# Antibody variants against a DUF1931 family protein

The target is a DUF1931 family protein from Alphaproteobacteria. Its site combines a positively charged helix near the N-terminus, the loop that follows it, and a lysine-bearing loop near the C-terminus.

Target sequence: MEKLFRRTGDLVLDKSDLKRLEDFLHGKVGDLVIRGEANAKANNLEVIRPWDLPITKGLQETIHRFRAANADLQLTDYFSGLVGSPPSDLAIGDEAQARFPEIAGGLSFALAETFKILDPKLKNPTTQDWDRAYRVFELLL

Starting antibody Fv: VH: QVQLVQSGAEVKKPGASVKVSCKASGYTFTDDDIHWVRQAPGQGLEWMGYIDPEISMTKYNEKFRGKATMTSDTSASTAYMELSSLRSDDTAVYYCARDDGDDFLPAYWGQGTTVTVSS VL: DIVMTQSPSTLSASVGDRVTITCKASQDIDDKLAWYQQKPGKAPKLLISDASTLQSGVPSRFSGSGSGTEFTLTISSLQPDDFATYFCQQLRGWPFTFGQGTKLEIK

Numbering is sequential along each chain. Antibody residues are marked VH or VL, and unmarked residues belong to the target. All structures and effects on binding here are a prediction model's estimates, not measurements.

1. What happens with glutamate in place of VH Gly101, a CDR-H3 residue with no lasting hold on the target? Binding is predicted to stay about the same, so the starting design remains the current lead. The glutamate finds no steady partner either.

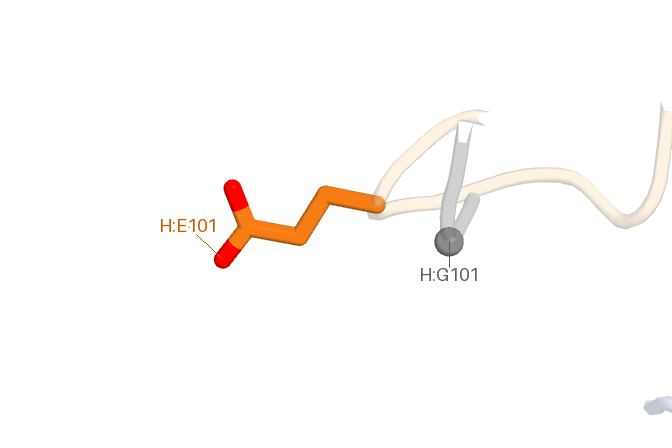
Glutamate in place of VH Gly101, with the old residue gray and the new orange; target residues, blue in other close-ups, are too distant to draw. The close-ups each come from a single predicted structure, whose polar contacts are dashed; a bond that most other predictions lack is treated as absent in the text.

2. How does lysine fare in place of VH Met57, which rests against Arg6 and Asp10 from CDR-H2? It is predicted to boost binding, and this variant becomes the current lead. The lysine forms a salt bridge with Asp10, whose carboxylate probably prefers a polar neighbor to methionine.

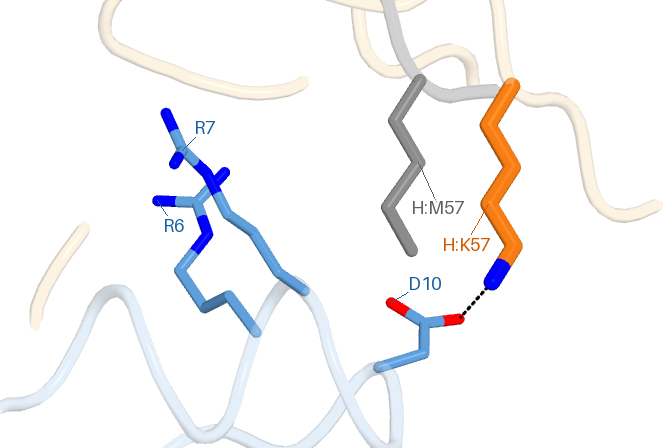
Lysine in place of VH Met57, with Arg6, Arg7 and Asp10.

3. What about lysine in place of VL Trp94, which lies against Lys121 and Lys123 from CDR-L3 and shares a backbone hydrogen bond with Lys121? Expected affinity hardly moves, and the current lead stays. Lysine keeps that bond, touches Asp10 and Lys121, and hydrogen-bonds to the backbones of Asp10 and Leu122, perhaps compensating for the lost ring.

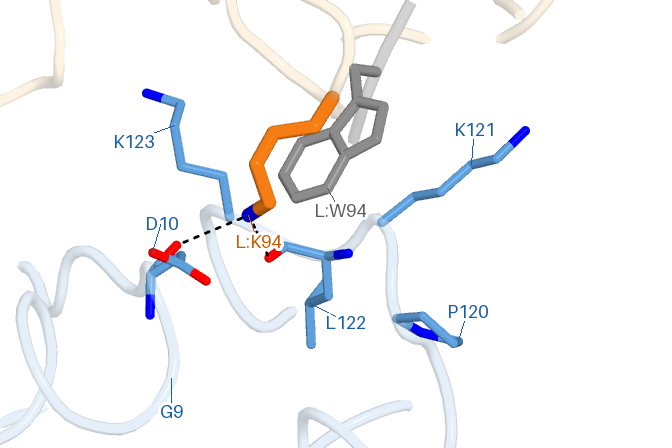
Lysine in place of VL Trp94, with Asp10 and Pro120 through Lys123.

4. And proline in place of that same VL Trp94? This is predicted to diminish binding greatly, and no reliable bound arrangement emerges. Proline lacks an amide hydrogen and restricts the loop, so it may disrupt the backbone pairing with Lys121 that tryptophan and lysine both allow.

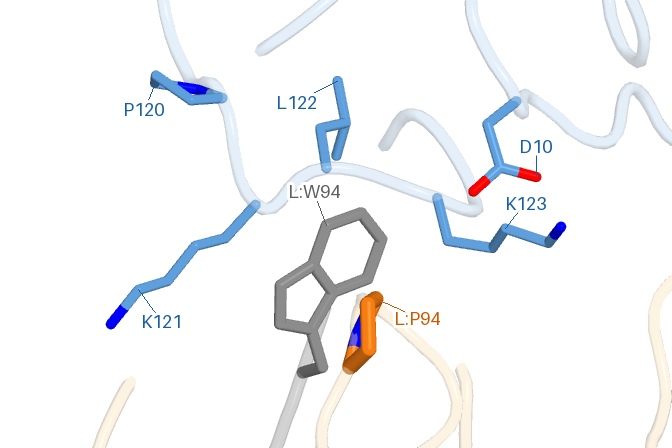
Proline in place of VL Trp94, with Asp10 and Pro120 through Lys123.

5. What does methionine do in place of VL Gly93, which grazes Lys121, Leu122 and Lys123 from CDR-L3? It is expected to reduce affinity and is not kept. Methionine settles against Asp119, Lys121 and Leu122, but salt bridges from VL Asp1 to Lys121 and VL Arg92 to Asp119 disappear. Nonpolar contact seems a poor exchange for them.

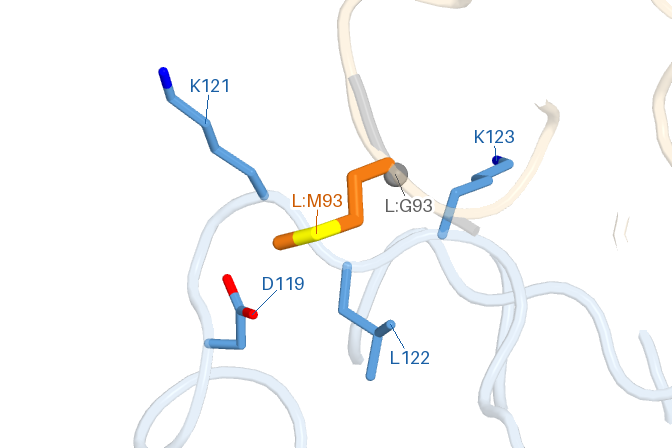
Methionine in place of VL Gly93, with Asp119 and Lys121 through Lys123.

6. What if CDR-L3 takes serine in place of VL Leu91, asparagine in place of VL Arg92 and aspartate in place of VL Trp94? The originals make backbone hydrogen bonds along Lys121, Lys123 and Asn124, and the arginine pairs with Asp119 and Asp129. Together the substitutions are predicted to diminish binding sharply, leaving no trustworthy complex. The grip on this loop may be lost, though no single substitution can be blamed.

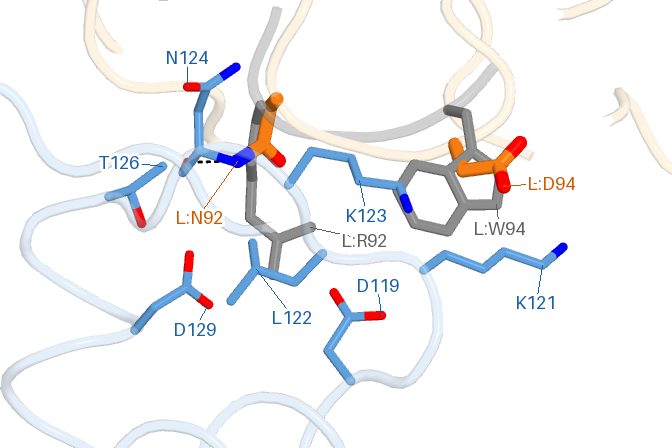
Asparagine in place of VL Arg92 and aspartate in place of VL Trp94, with Asp119, Lys121 through Asn124, Thr126 and Asp129.

7. How does leucine do in place of VH Tyr50, the CDR-H2 residue that hydrogen-bonds to Asp10 and Lys123? It is expected to reduce affinity greatly. The antibody cannot be placed with confidence, plausibly because leucine has neither the reach nor the hydroxyl for those bonds.

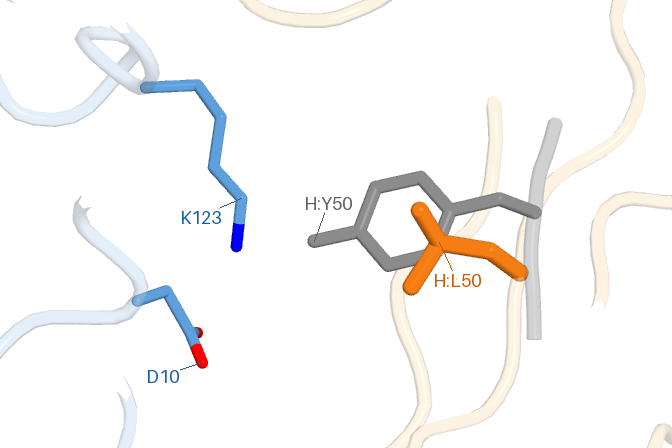
Leucine in place of VH Tyr50, with Asp10 and Lys123.

8. What follows from glutamine in place of VH Lys57, the salt-bridge partner of Asp10? Predicted binding is essentially unchanged, and lysine stays. Glutamine only brushes Asp10, suggesting that the earlier gain owes more to replacing methionine with a polar residue than to the bridge itself.

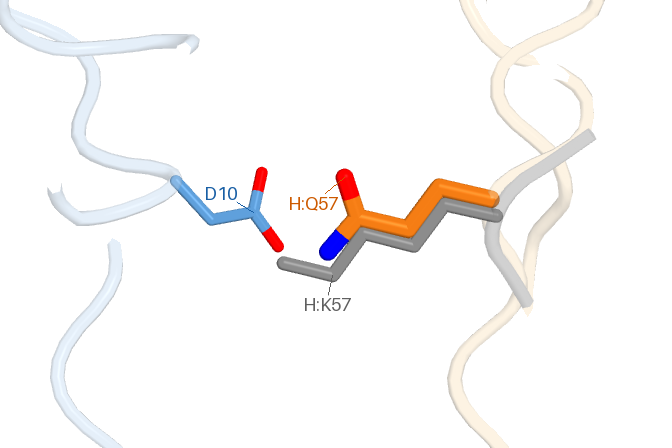
Glutamine in place of VH Lys57, with Asp10.

9. What about serine in place of VL Gly93, which skims Lys121 through Lys123? Affinity is expected to hold level, and the current lead stands. Serine leans on Lys121 and is probably small enough to leave neighboring contacts alone.

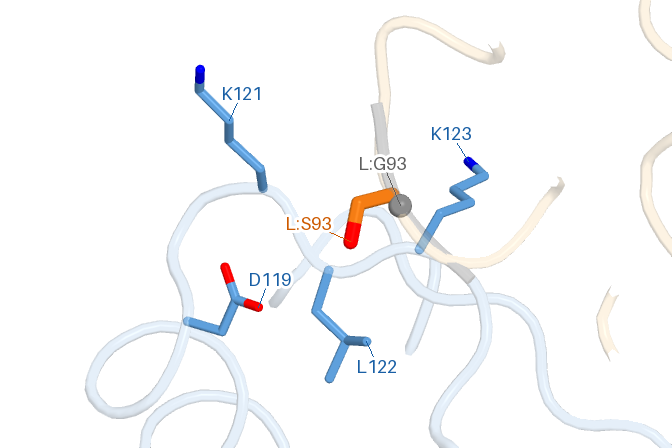
Serine in place of VL Gly93, with Asp119 and Lys121 through Lys123.

10. What comes of leucine in place of VL Asp28, a CDR-L1 residue in faint contact with Gln128? Little change in binding is predicted, and the substitution is not kept. Leucine's contact is just as faint, so this position appears peripheral.

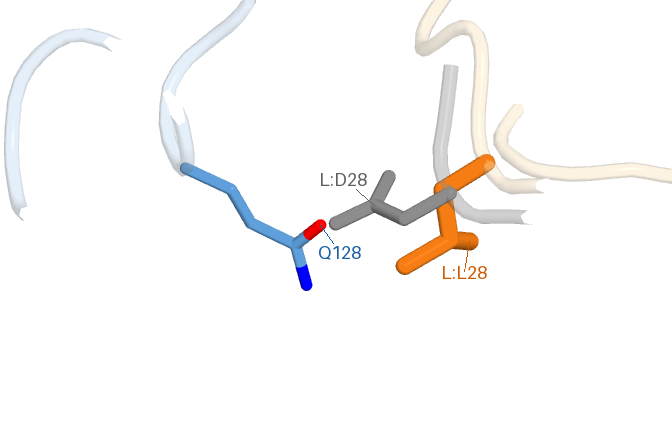
Leucine in place of VL Asp28, with Gln128.

11. How does glycine fare in place of VH Asp102, which just reaches Val12 from CDR-H3? This variant is predicted to diminish binding. Glycine grazes Val12 and Leu13, and the contacts do not explain the decline, although a more flexible loop might.

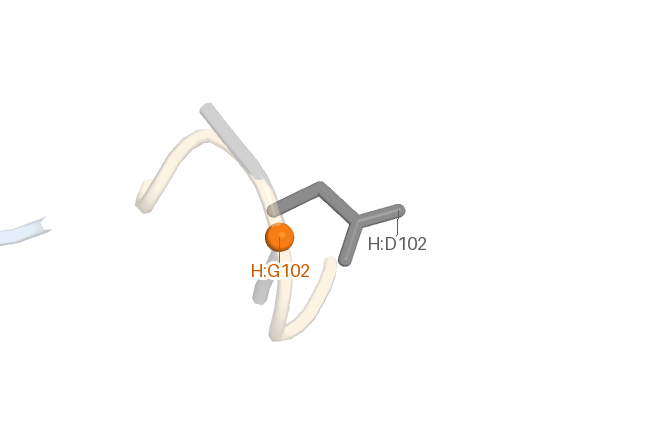
Glycine in place of VH Asp102, with no target residue near enough to draw.

12. What results from glutamate in place of VH Tyr50, arginine in place of VH Asp103 and leucine in place of VL Gly93? The tyrosine bonds to Asp10 and Lys123, the CDR-H3 aspartate brushes Asn124, and the glycine skims Lys121 through Lys123. The combination is expected to reduce affinity. Glutamate pairs with Lys123, arginine grazes Val12, and leucine lies against Lys121 and Leu122. As with methionine at VL 93, the bridge from VL Arg92 to Asp119 goes, which may contribute, but the effects cannot be separated.

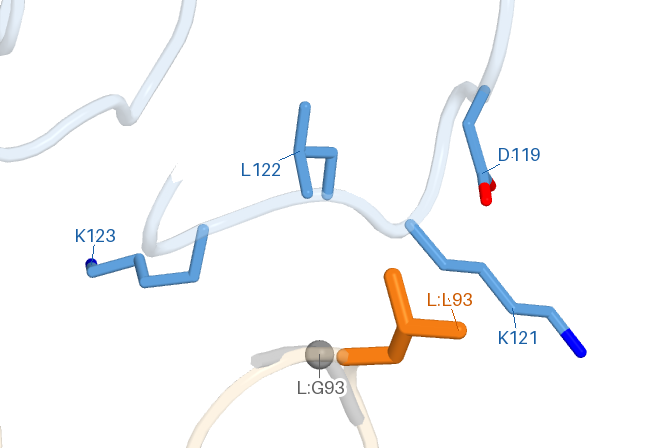
Leucine in place of VL Gly93, with Asp119 and Lys121 through Lys123.

13. What does serine do in place of VH Asp33, which forms a salt bridge with Arg6 from CDR-H1? It is predicted to boost binding greatly and joins the current lead. Serine hardly reaches Arg6, but the antibody shifts: VH Asp52 and VH Glu54 gain salt bridges with Arg7, while VL Asp30 releases Thr126 and Thr127. Giving up the bridge may allow a better fit along the helix, even though VH Glu54 approaches the like-charged Asp72.

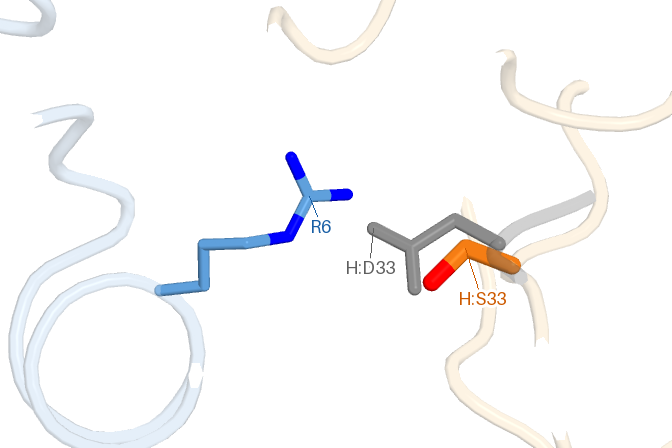
Serine in place of VH Asp33, with Arg6 and the old binder overlaid on the new pose.

14. What about asparagine in place of VH Tyr50, now hydrogen-bonded to Asp10? It is expected to reduce affinity steeply. Asparagine makes no stable contact, and the antibody moves, separating VH Asp52 and VH Ile55 from Arg7. Polarity without tyrosine's reach seems insufficient.

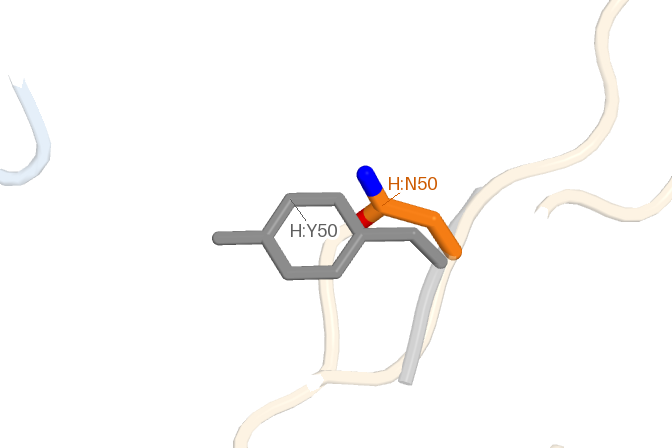
Asparagine in place of VH Tyr50, with the old binder overlaid on the new pose and no target residue drawn.

15. How does aspartate fare in place of VH Ile55, which rests on Arg7 from CDR-H2? The substitution is predicted to diminish binding greatly. Despite its complementary charge, aspartate finds no steady partner, and the complex rearranges, breaking bridges from VH Asp52 to Arg7 and VH Glu54 to Lys3. Nonpolar contact probably serves this already acidic loop better than another charge.

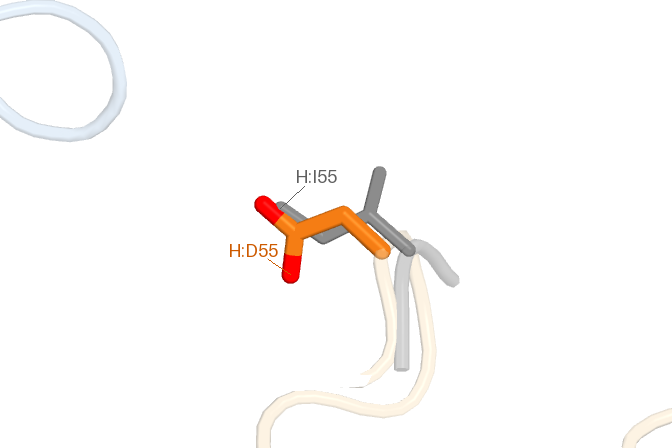
Aspartate in place of VH Ile55, with the old binder overlaid on the new pose and no target residue drawn.

16. What happens with aspartate in place of VH Gly101, which now brushes Arg6? This is expected to reduce affinity by a wide margin. Aspartate also only brushes Arg6, while VH Asp103 loses its bridge to Lys123 and VH Phe104 leaves Asp10. Since glutamate is tolerated in the starting design, the cause may be the shifted fit or aspartate's effect on loop shape, rather than charge alone.

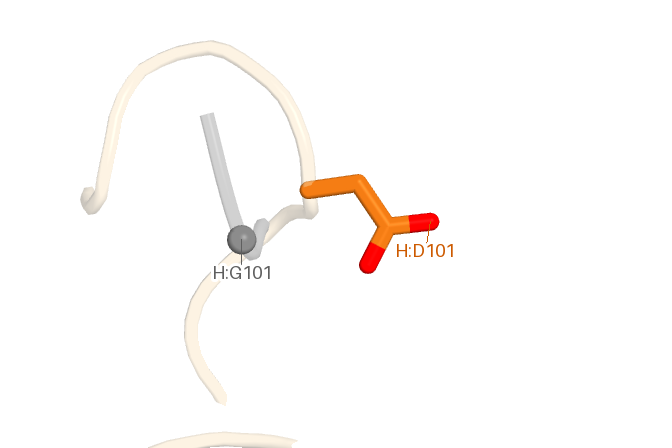
Aspartate in place of VH Gly101, with the old binder overlaid on the new pose and no target residue drawn.

17. What comes of glutamate in place of VH Asp102, leucine in place of VH Ala107 and arginine in place of VL Gly93? The aspartate grazes Arg6 and Val12, the CDR-H3 alanine has no regular contact, and the glycine skims Lys121 and Lys123. The set is predicted to boost binding and is carried forward. Glutamate makes a backbone hydrogen bond with Arg6, leucine stays off the target, and arginine lies along Lys121 and pairs with Asp119. That pairing may distinguish arginine from methionine here, but no variant isolates it.

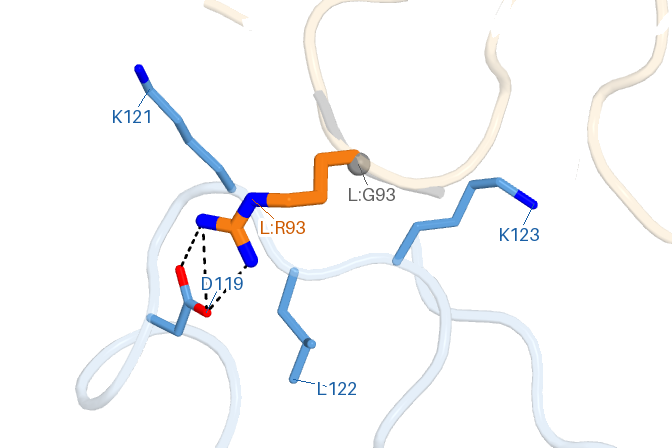
Arginine in place of VL Gly93, with Asp119 and Lys121 through Lys123.

Variant 17 is the best overall. It carries VH Ser33, VH Lys57, VH Glu102, VH Leu107 and VL Arg93, which together are expected to enhance affinity greatly over the start.

Final sequence: VH: QVQLVQSGAEVKKPGASVKVSCKASGYTFTDDSIHWVRQAPGQGLEWMGYIDPEISKTKYNEKFRGKATMTSDTSASTAYMELSSLRSDDTAVYYCARDDGEDFLPLYWGQGTTVTVSS VL: DIVMTQSPSTLSASVGDRVTITCKASQDIDDKLAWYQQKPGKAPKLLISDASTLQSGVPSRFSGSGSGTEFTLTISSLQPDDFATYFCQQLRRWPFTFGQGTKLEIK

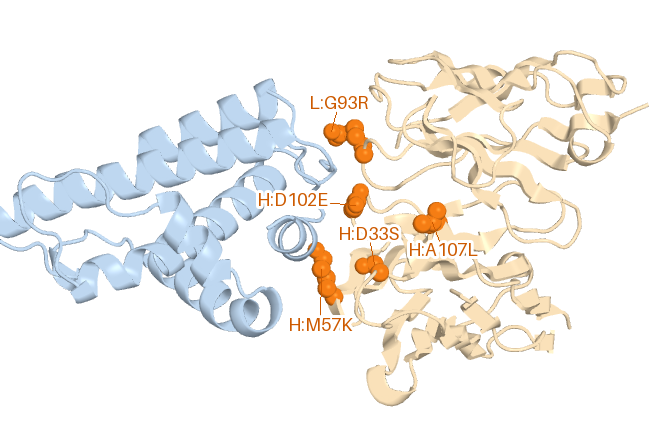
The whole final complex, with the target pale blue, the binder pale orange and side chains that differ from the start as orange spheres.

What does this target want from a binder? Along the helix, the predictions favor acidic partners for Lys3, Arg6 and Arg7, supplied by VH Asp52, VH Glu54 and VH Asp99, with nonpolar support from VH Ile55 and VH Phe104. Around Asp10, they favor tyrosine at VH 50 and a long polar side chain at VH 57. On the loop from Asp119 to Asn124, they favor intact backbone hydrogen bonds with CDR-L3, tryptophan or lysine at VL 94, and a small residue or possibly arginine at VL 93.

They argue against proline at VL 94, nonpolar bulk at VL 93, shorter side chains at VH 50 and glycine at VH 102. Although the site is positively charged, acids need careful placement: aspartate is disfavored at VH 55 and VH 101, and serine is strongly preferred to it at VH 33.